# Side-chain preferences of a nanobody against a DUF4242 protein

An aspartate on a helix of the target, a DUF4242 domain-containing protein from Mycobacteriaceae, takes both a salt bridge and a hydrogen bond from the starting nanobody. Nearby, the nanobody's CDR3 loop pairs its backbone with a target strand. All structures and binding effects described here are predicted by computation, not measured in a laboratory.

Target: MAETGAEPTCYLAEWYLPELTEDSVDDLVARLDAAAAVVTDEGTPIRLLVTLSVPTDEVLYGVFNANSRDVVSRTCLAAGAPHQRLSDEIGTRIRLTHP

Starting nanobody: QVQLQESGGGLVQPGSSLRLSCAASGFPFDDYNMHWVRQAPGKGPEWVSIIYSGLGLTNYATSVKGRFSISRDNPSKTLYLQMNSLRPEDSAVYYCARGKSPRIITIGGRDGIAYRGQGTQVTVSS

This is the structural model for those sequences.
Amino acid sequence: MAETGAEPTCYLAEWYLPELTEDSVDDLVARLDAAAAVVTDEGTPIRLLVTLSVPTDEVLYGVFNANSRDVVSRTCLAAGAPHQRLSDEIGTRIRLTHP
Amino acid sequence: QVQLQESGGGLVQPGSSLRLSCAASGFPFDDYNMHWVRQAPGKGPEWVSIIYSGLGLTNYATSVKGRFSISRDNPSKTLYLQMNSLRPEDSAVYYCARGKSPRIITIGGRDGIAYRGQGTQVTVSS
Repeated sequence: MAETGAEPTCYLAEWYLPELTEDSVDDLVARLDAAAAVVTDEGTPIRLLVTLSVPTDEVLYGVFNANSRDVVSRTCLAAGAPHQRLSDEIGTRIRLTHP
Repeated sequence: QVQLQESGGGLVQPGSSLRLSCAASGFPFDDYNMHWVRQAPGKGPEWVSIIYSGLGLTNYATSVKGRFSISRDNPSKTLYLQMNSLRPEDSAVYYCARGKSPRIITIGGRDGIAYRGQGTQVTVSS
């Protein structure tokens, strides 16, 4: 096993969404997942790993695993959800432990 | 099709423990936040607990914090609720429920709930 525990290449997308509601977040997540699936089916891997909703700040964050920034931006645009900010190649730390 | 089947309810005395189980199928269980919700006769539904997908984070209603423990076993697609120090006011039908969106964490609020099971009755009386 050549690369045990290697961090995936990840990008942090931010959406500033006035009047962020539970329904609007759920709709956005569904559209992002669908767009990511389409882009992946066309041969370019991308996954939405996690979404962090902060309604009091009217912000949604999404962490994508993808090969490049352009893939993430293209996917968000295809979902009708152009991000306000995209942070490149962020480090992620996922702890796989039992509680 | 999403299916959630609760079990483990019963009639117990105050101070007793029970462990509820929920068997899930028809969706990618690992990706979804899972909830317990309860409903006593003549009352509206009361949210009890959440366990988030992917991170093992949990949260509880104030009324059960310290007494109840939610857990999940992703390989067996099973959700659990360990209920300790049961009180008569815990008597209710308990429902297993799935979150609406996959892989989501909400700060300062709760995730939406999309599906629930048929429920299991818990009755705490002397």

Numbering is sequential along each chain. Every substitution is in the nanobody, and each mutant is built on and compared with the running best.

1. K100R/I104L alters a lysine salt-bridged to target D23 and D26 and an isoleucine resting on target T51. Predicted affinity rises, and both substitutions are kept. R100 retains the bridges and reaches target E22, while L104 adds target V25. The broader guanidinium group, the differently branched leucine or both may fit the helix more closely.

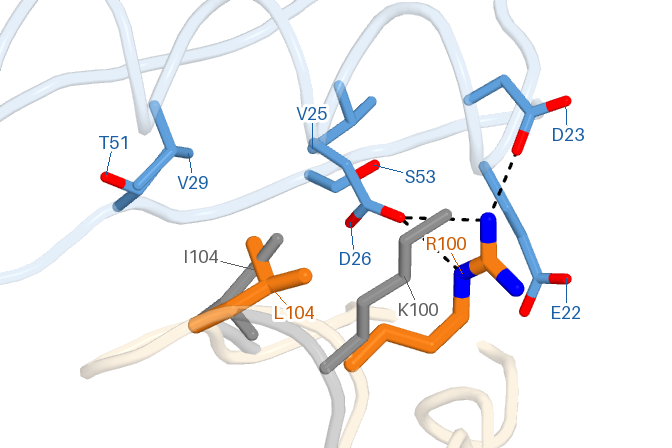
K100R/I104L near target E22, D23, V25, D26 and T51, with old side chains gray, new ones orange and target residues blue. In every panel, a dashed line is a polar contact in that particular model; a bond that most other predictions lack is treated as absent in the text.

2. L57I/T106I changes a CDR2 leucine with no stable contact and a threonine lying against target P55. The mutant underperforms in silico. I57 stays free, I106 still meets the proline, and binder S101 gains target V29, so the contacts do not explain the decline.

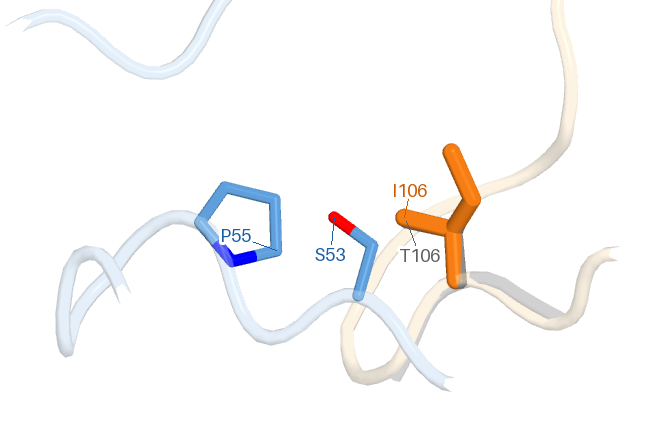
T106I beside target S53 and P55.

3. S101Y/T106Q replaces the serine hydrogen-bonded to target D26 and the same threonine on target P55. The pair is predicted to be strongly deleterious, and no reliable complex emerges. Tyrosine may be too bulky beside the helix, although the glutamine could contribute.

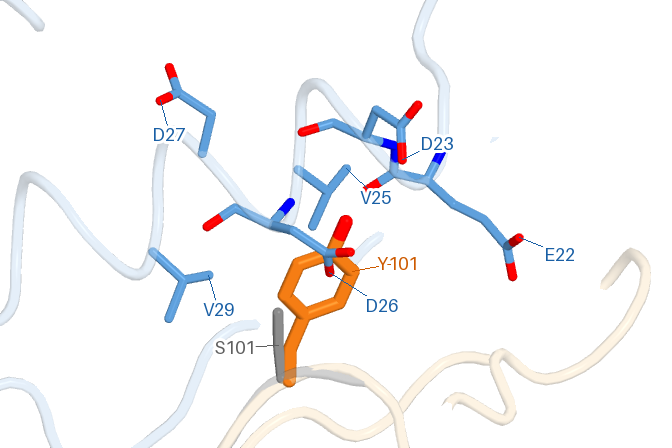
S101Y laid onto the earlier design's pose, near target V25, D26 and V29.

4. G54V/D111G changes a CDR2 glycine and a CDR3 aspartate, neither in sustained contact with the target. It comes out ahead in the prediction and becomes the running best. Binder V54 meets target V50, G111 grazes target E22, and S101 gains target V29. Added hydrophobic contact and the removal of a negative charge near an acidic helix are both plausible causes.

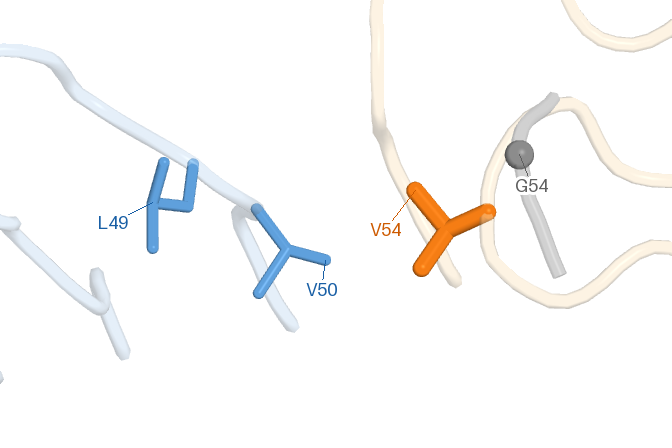
G54V beside target L49 and V50.

5. In S101R/I107V, the original serine contacts target D26 and V29, while the isoleucine lies against target L52 and V54 and pairs with the S53 backbone. Predicted affinity falls sharply. V107 preserves its contacts, but R101 rests on target D26 and A30 without the hydrogen bond, making arginine the likelier cause.

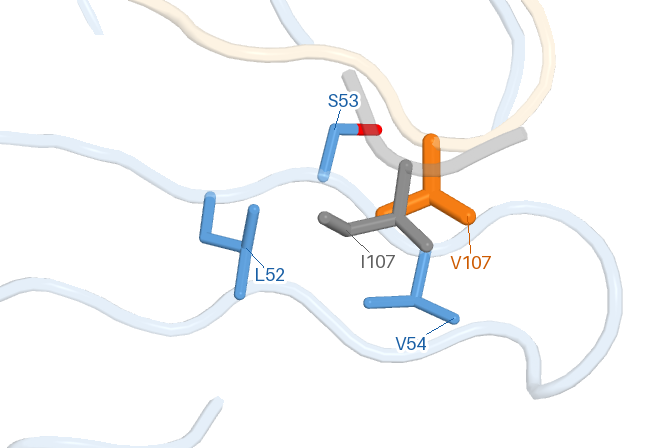
I107V against target L52, S53 and V54.

6. L55Y/R100A replaces an unengaged CDR2 leucine and the arginine bridging target D23 and D26. The mutant falls far behind in the prediction, with no dependable binding geometry. Alanine cannot form salt bridges, which probably matters, though the tyrosine's effect is not separated.

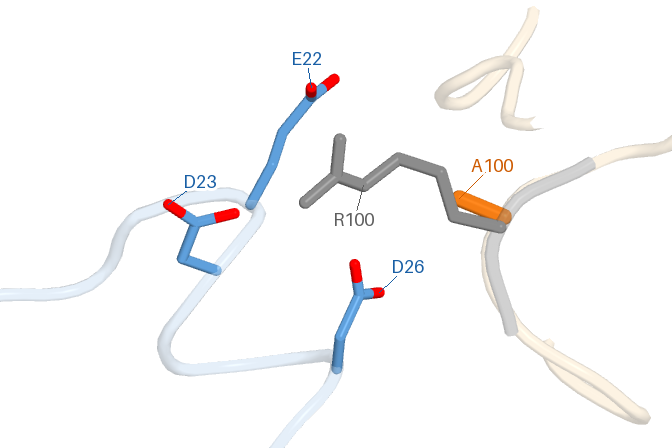
R100A superimposed on the earlier design's pose, with target E22, D23 and D26.

7. L57F/I107V changes the free CDR2 leucine and shortens the isoleucine on target L52 and V54. The combination is predicted to be neutral and is not retained. F57 finds no lasting partner, and V107 keeps the packing and backbone pairing. Valine thus seems adequate, further implicating S101R in mutant 5.

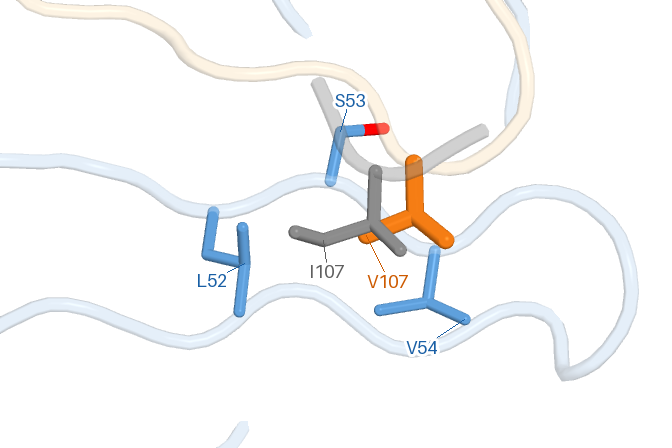
I107V alongside target L52, S53 and V54.

8. R100P/G111A alters the arginine paired with target D23 and D26 and the glycine brushing target E22. Predicted affinity drops steeply, and the nanobody's placement becomes uncertain. Proline removes the charge and restricts the backbone, while losing glycine may further constrain the loop.

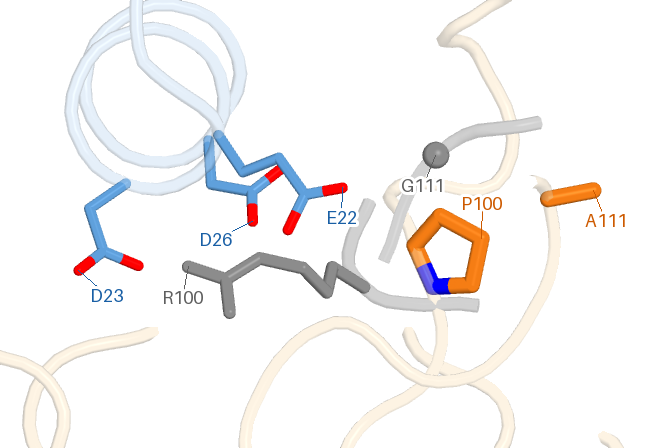
R100P/G111A near target E22, D23 and D26.

9. L57W/R100N exchanges the noncontacting leucine and, again, the arginine on target E22, D23 and D26. It underperforms badly in silico and yields no trustworthy complex. Tryptophan may play a part, but all three mutants lacking a positive charge at position 100 fare alike, suggesting that polarity alone is insufficient.

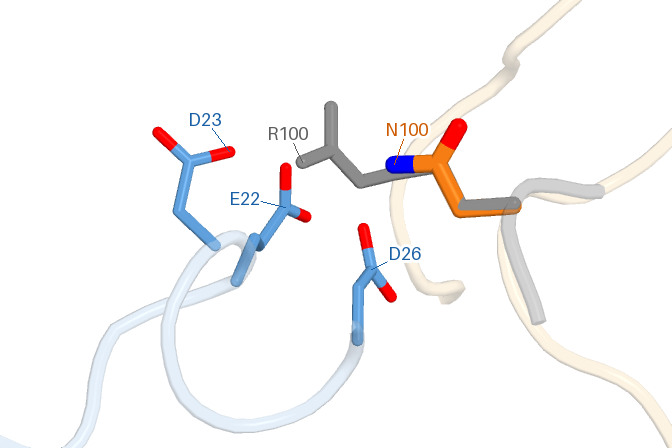
R100N placed on the earlier design's pose, facing target E22, D23 and D26.

10. L55F/I107P replaces a leucine without a steady partner and the isoleucine that engages target L52, S53 and V54. The predicted loss is large. F55 reaches target V50 and I94, but P107 touches only target P55, and binder V54 and T106 lose their packing. Proline has no amide hydrogen to donate, which probably breaks the pairing with target S53.

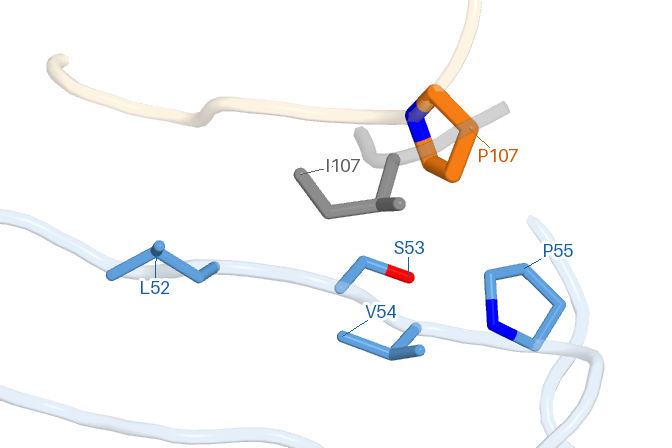
I107P beside target L52, S53, V54 and P55.

11. V54T/L104D makes two hydrophobic residues polar: the valine on target V50 and the leucine on target V25 and T51. The mutant is predicted to be highly deleterious, and its binding mode is unresolved. Burying aspartate beside an acidic helix is probably costly, and threonine may add to the penalty.

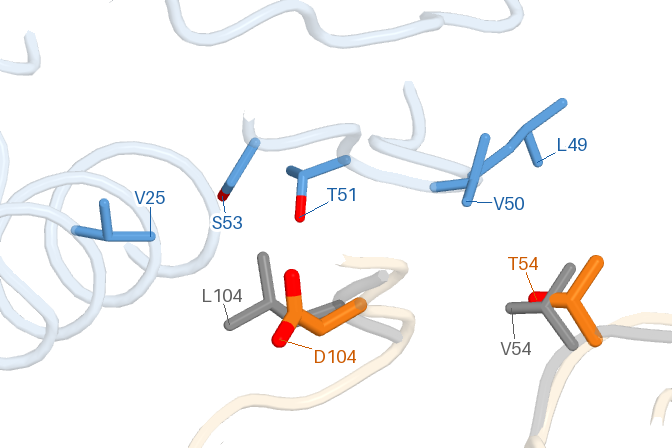
V54T/L104D with target V25, V50 and T51.

12. S101D/I105V changes the serine on target D26 and V29 and an isoleucine that covers target V50 and L52 while pairing with the T51 and S53 backbone. It trails far behind in the prediction, without a credible docked structure. Repulsion from target D26, reduced hydrophobic coverage or both could be responsible.

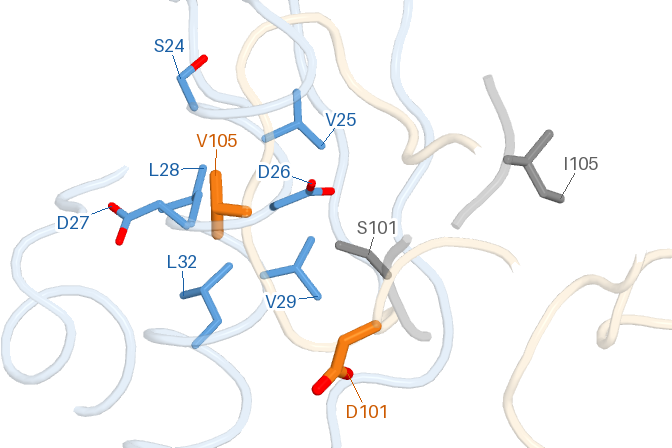
S101D/I105V overlaid on the earlier design's pose, near target V25, D26 and V29.

13. L55F/G112N replaces the unengaged leucine and a glycine whose backbone hydrogen-bonds to target E22. The pair is predicted to be beneficial and is carried forward. F55 covers target V50 and I94, while N112 lies against target E22 and hydrogen-bonds to D23 and D26. Binder T106 gains target S53, although binder V54 largely releases target V50. Either substitution could supply the gain, and the tolerance of F55 points to proline in mutant 10.

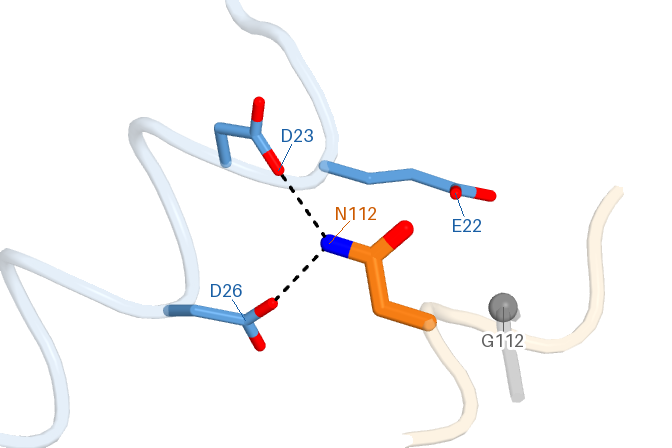
G112N among target E22, D23 and D26.

14. P102V/I105W alters a proline that skims target V29 and D33 and the isoleucine over target V50 and L52. Predicted affinity falls greatly, leaving no well-defined complex. Tryptophan may crowd the paired strands, or the loop may depend on proline's rigidity.

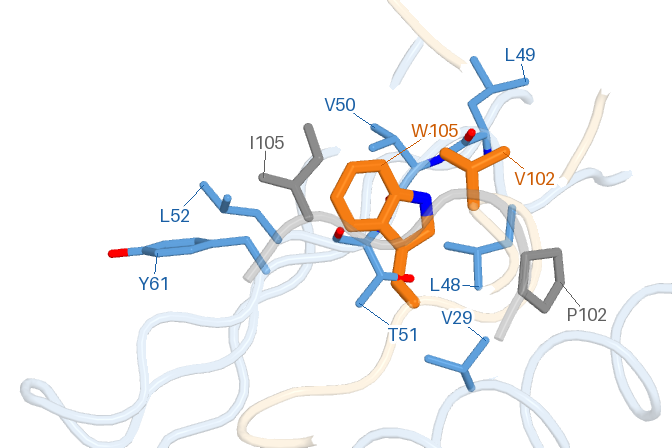
P102V/I105W laid onto the earlier design's pose, near target V29, V50, T51 and L52.

15. S101K/I107H exchanges the serine contacting target D26 and V29 and the isoleucine on target L52 and V54. The mutant underperforms severely in silico and cannot be placed reliably. Histidine may suit the hydrophobic patch poorly. Every larger residue tried at position 101 accompanies a steep decline, suggesting limited room whatever the charge.

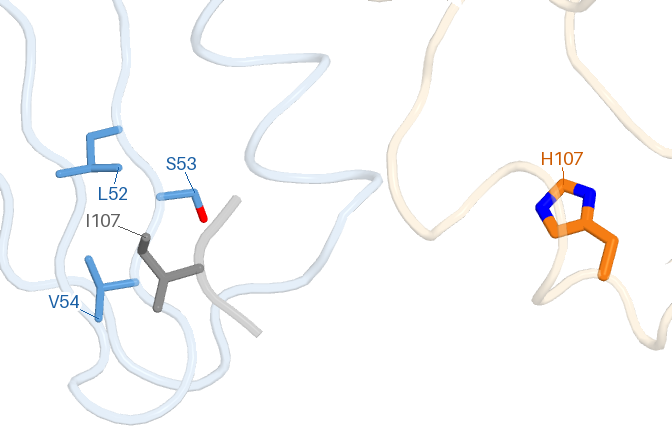
I107H superimposed on the earlier design's pose, beside target L52, S53 and V54.

16. V54S/N112S replaces a valine lightly touching target L49 and V50 and the asparagine engaging target E22, D23 and D26. It comes out behind in the prediction. S54 only grazes target V50, while S112 hydrogen-bonds to target E22 and D26 but loses D23. Serine's shorter reach may be responsible, as may the lower hydrophobicity at position 54.

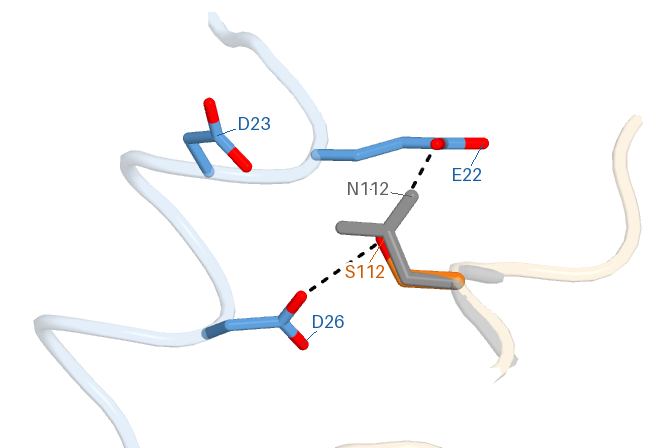
N112S facing target E22, D23 and D26.

17. I107T/G111S introduces hydroxyl groups in place of the isoleucine on target L52 and V54 and the glycine near target E22. Predicted affinity falls by a wide margin. T107 keeps its backbone pairing but loses its packing, as do binder S101 and T106 their side-chain packing. New hydrogen bonds link S111 to target E22 and T106 to the target S53 backbone, and binder V54 and P102 gain contacts. These apparently cannot offset the lost hydrophobic fit, though serine at 111 may also disturb the loop.

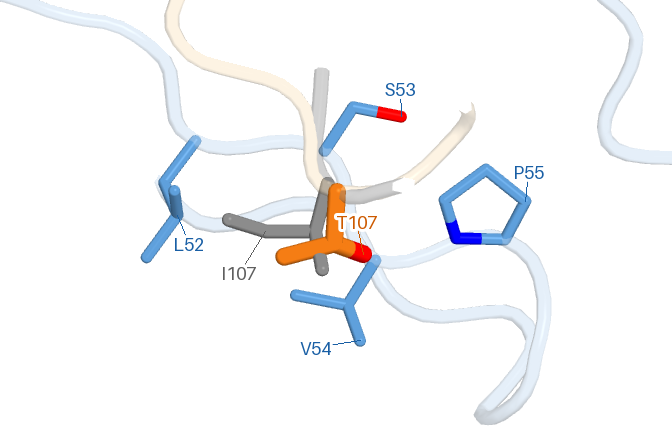
I107T beside target L52, S53, V54 and P55.

The best design overall is mutant 13, which carries G54V/L55F/K100R/I104L/D111G/G112N. It far outperforms the starting nanobody in silico, and its interface is modelled with confidence.

Final nanobody: QVQLQESGGGLVQPGSSLRLSCAASGFPFDDYNMHWVRQAPGKGPEWVSIIYSVFGLTNYATSVKGRFSISRDNPSKTLYLQMNSLRPEDSAVYYCARGRSPRLITIGGRGNIAYRGQGTQVTVSS

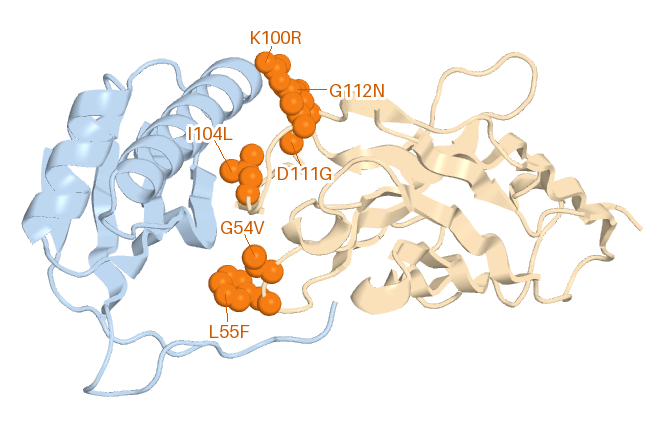
The final complex, with the target pale blue, the nanobody pale orange and side chains that differ from the start as orange spheres.

The predictions favor a CDR3 that pairs with the target strand at T51 and S53 through the backbones of binder R103, I105 and I107. R103, never varied, also forms a salt bridge with target D33. Hydrophobic side chains surround this pairing: leucine at 104 on target V25 and T51, isoleucine at 105 on target V50 and L52, isoleucine or valine at 107 on target L52 and V54, and phenylalanine at 55 on target V50 and I94. Facing the acidic helix around target D26, the favored binder residues are arginine at 100, a small serine at 101, glycine at 111 and asparagine at 112.

Because the substitutions come in pairs, individual preferences remain inferences. Within that limit, the predictions argue against removing the positive charge at binder position 100, enlarging 101, placing an acid at 104, resizing 105, replacing threonine at 106, or putting proline or a polar side chain at 107.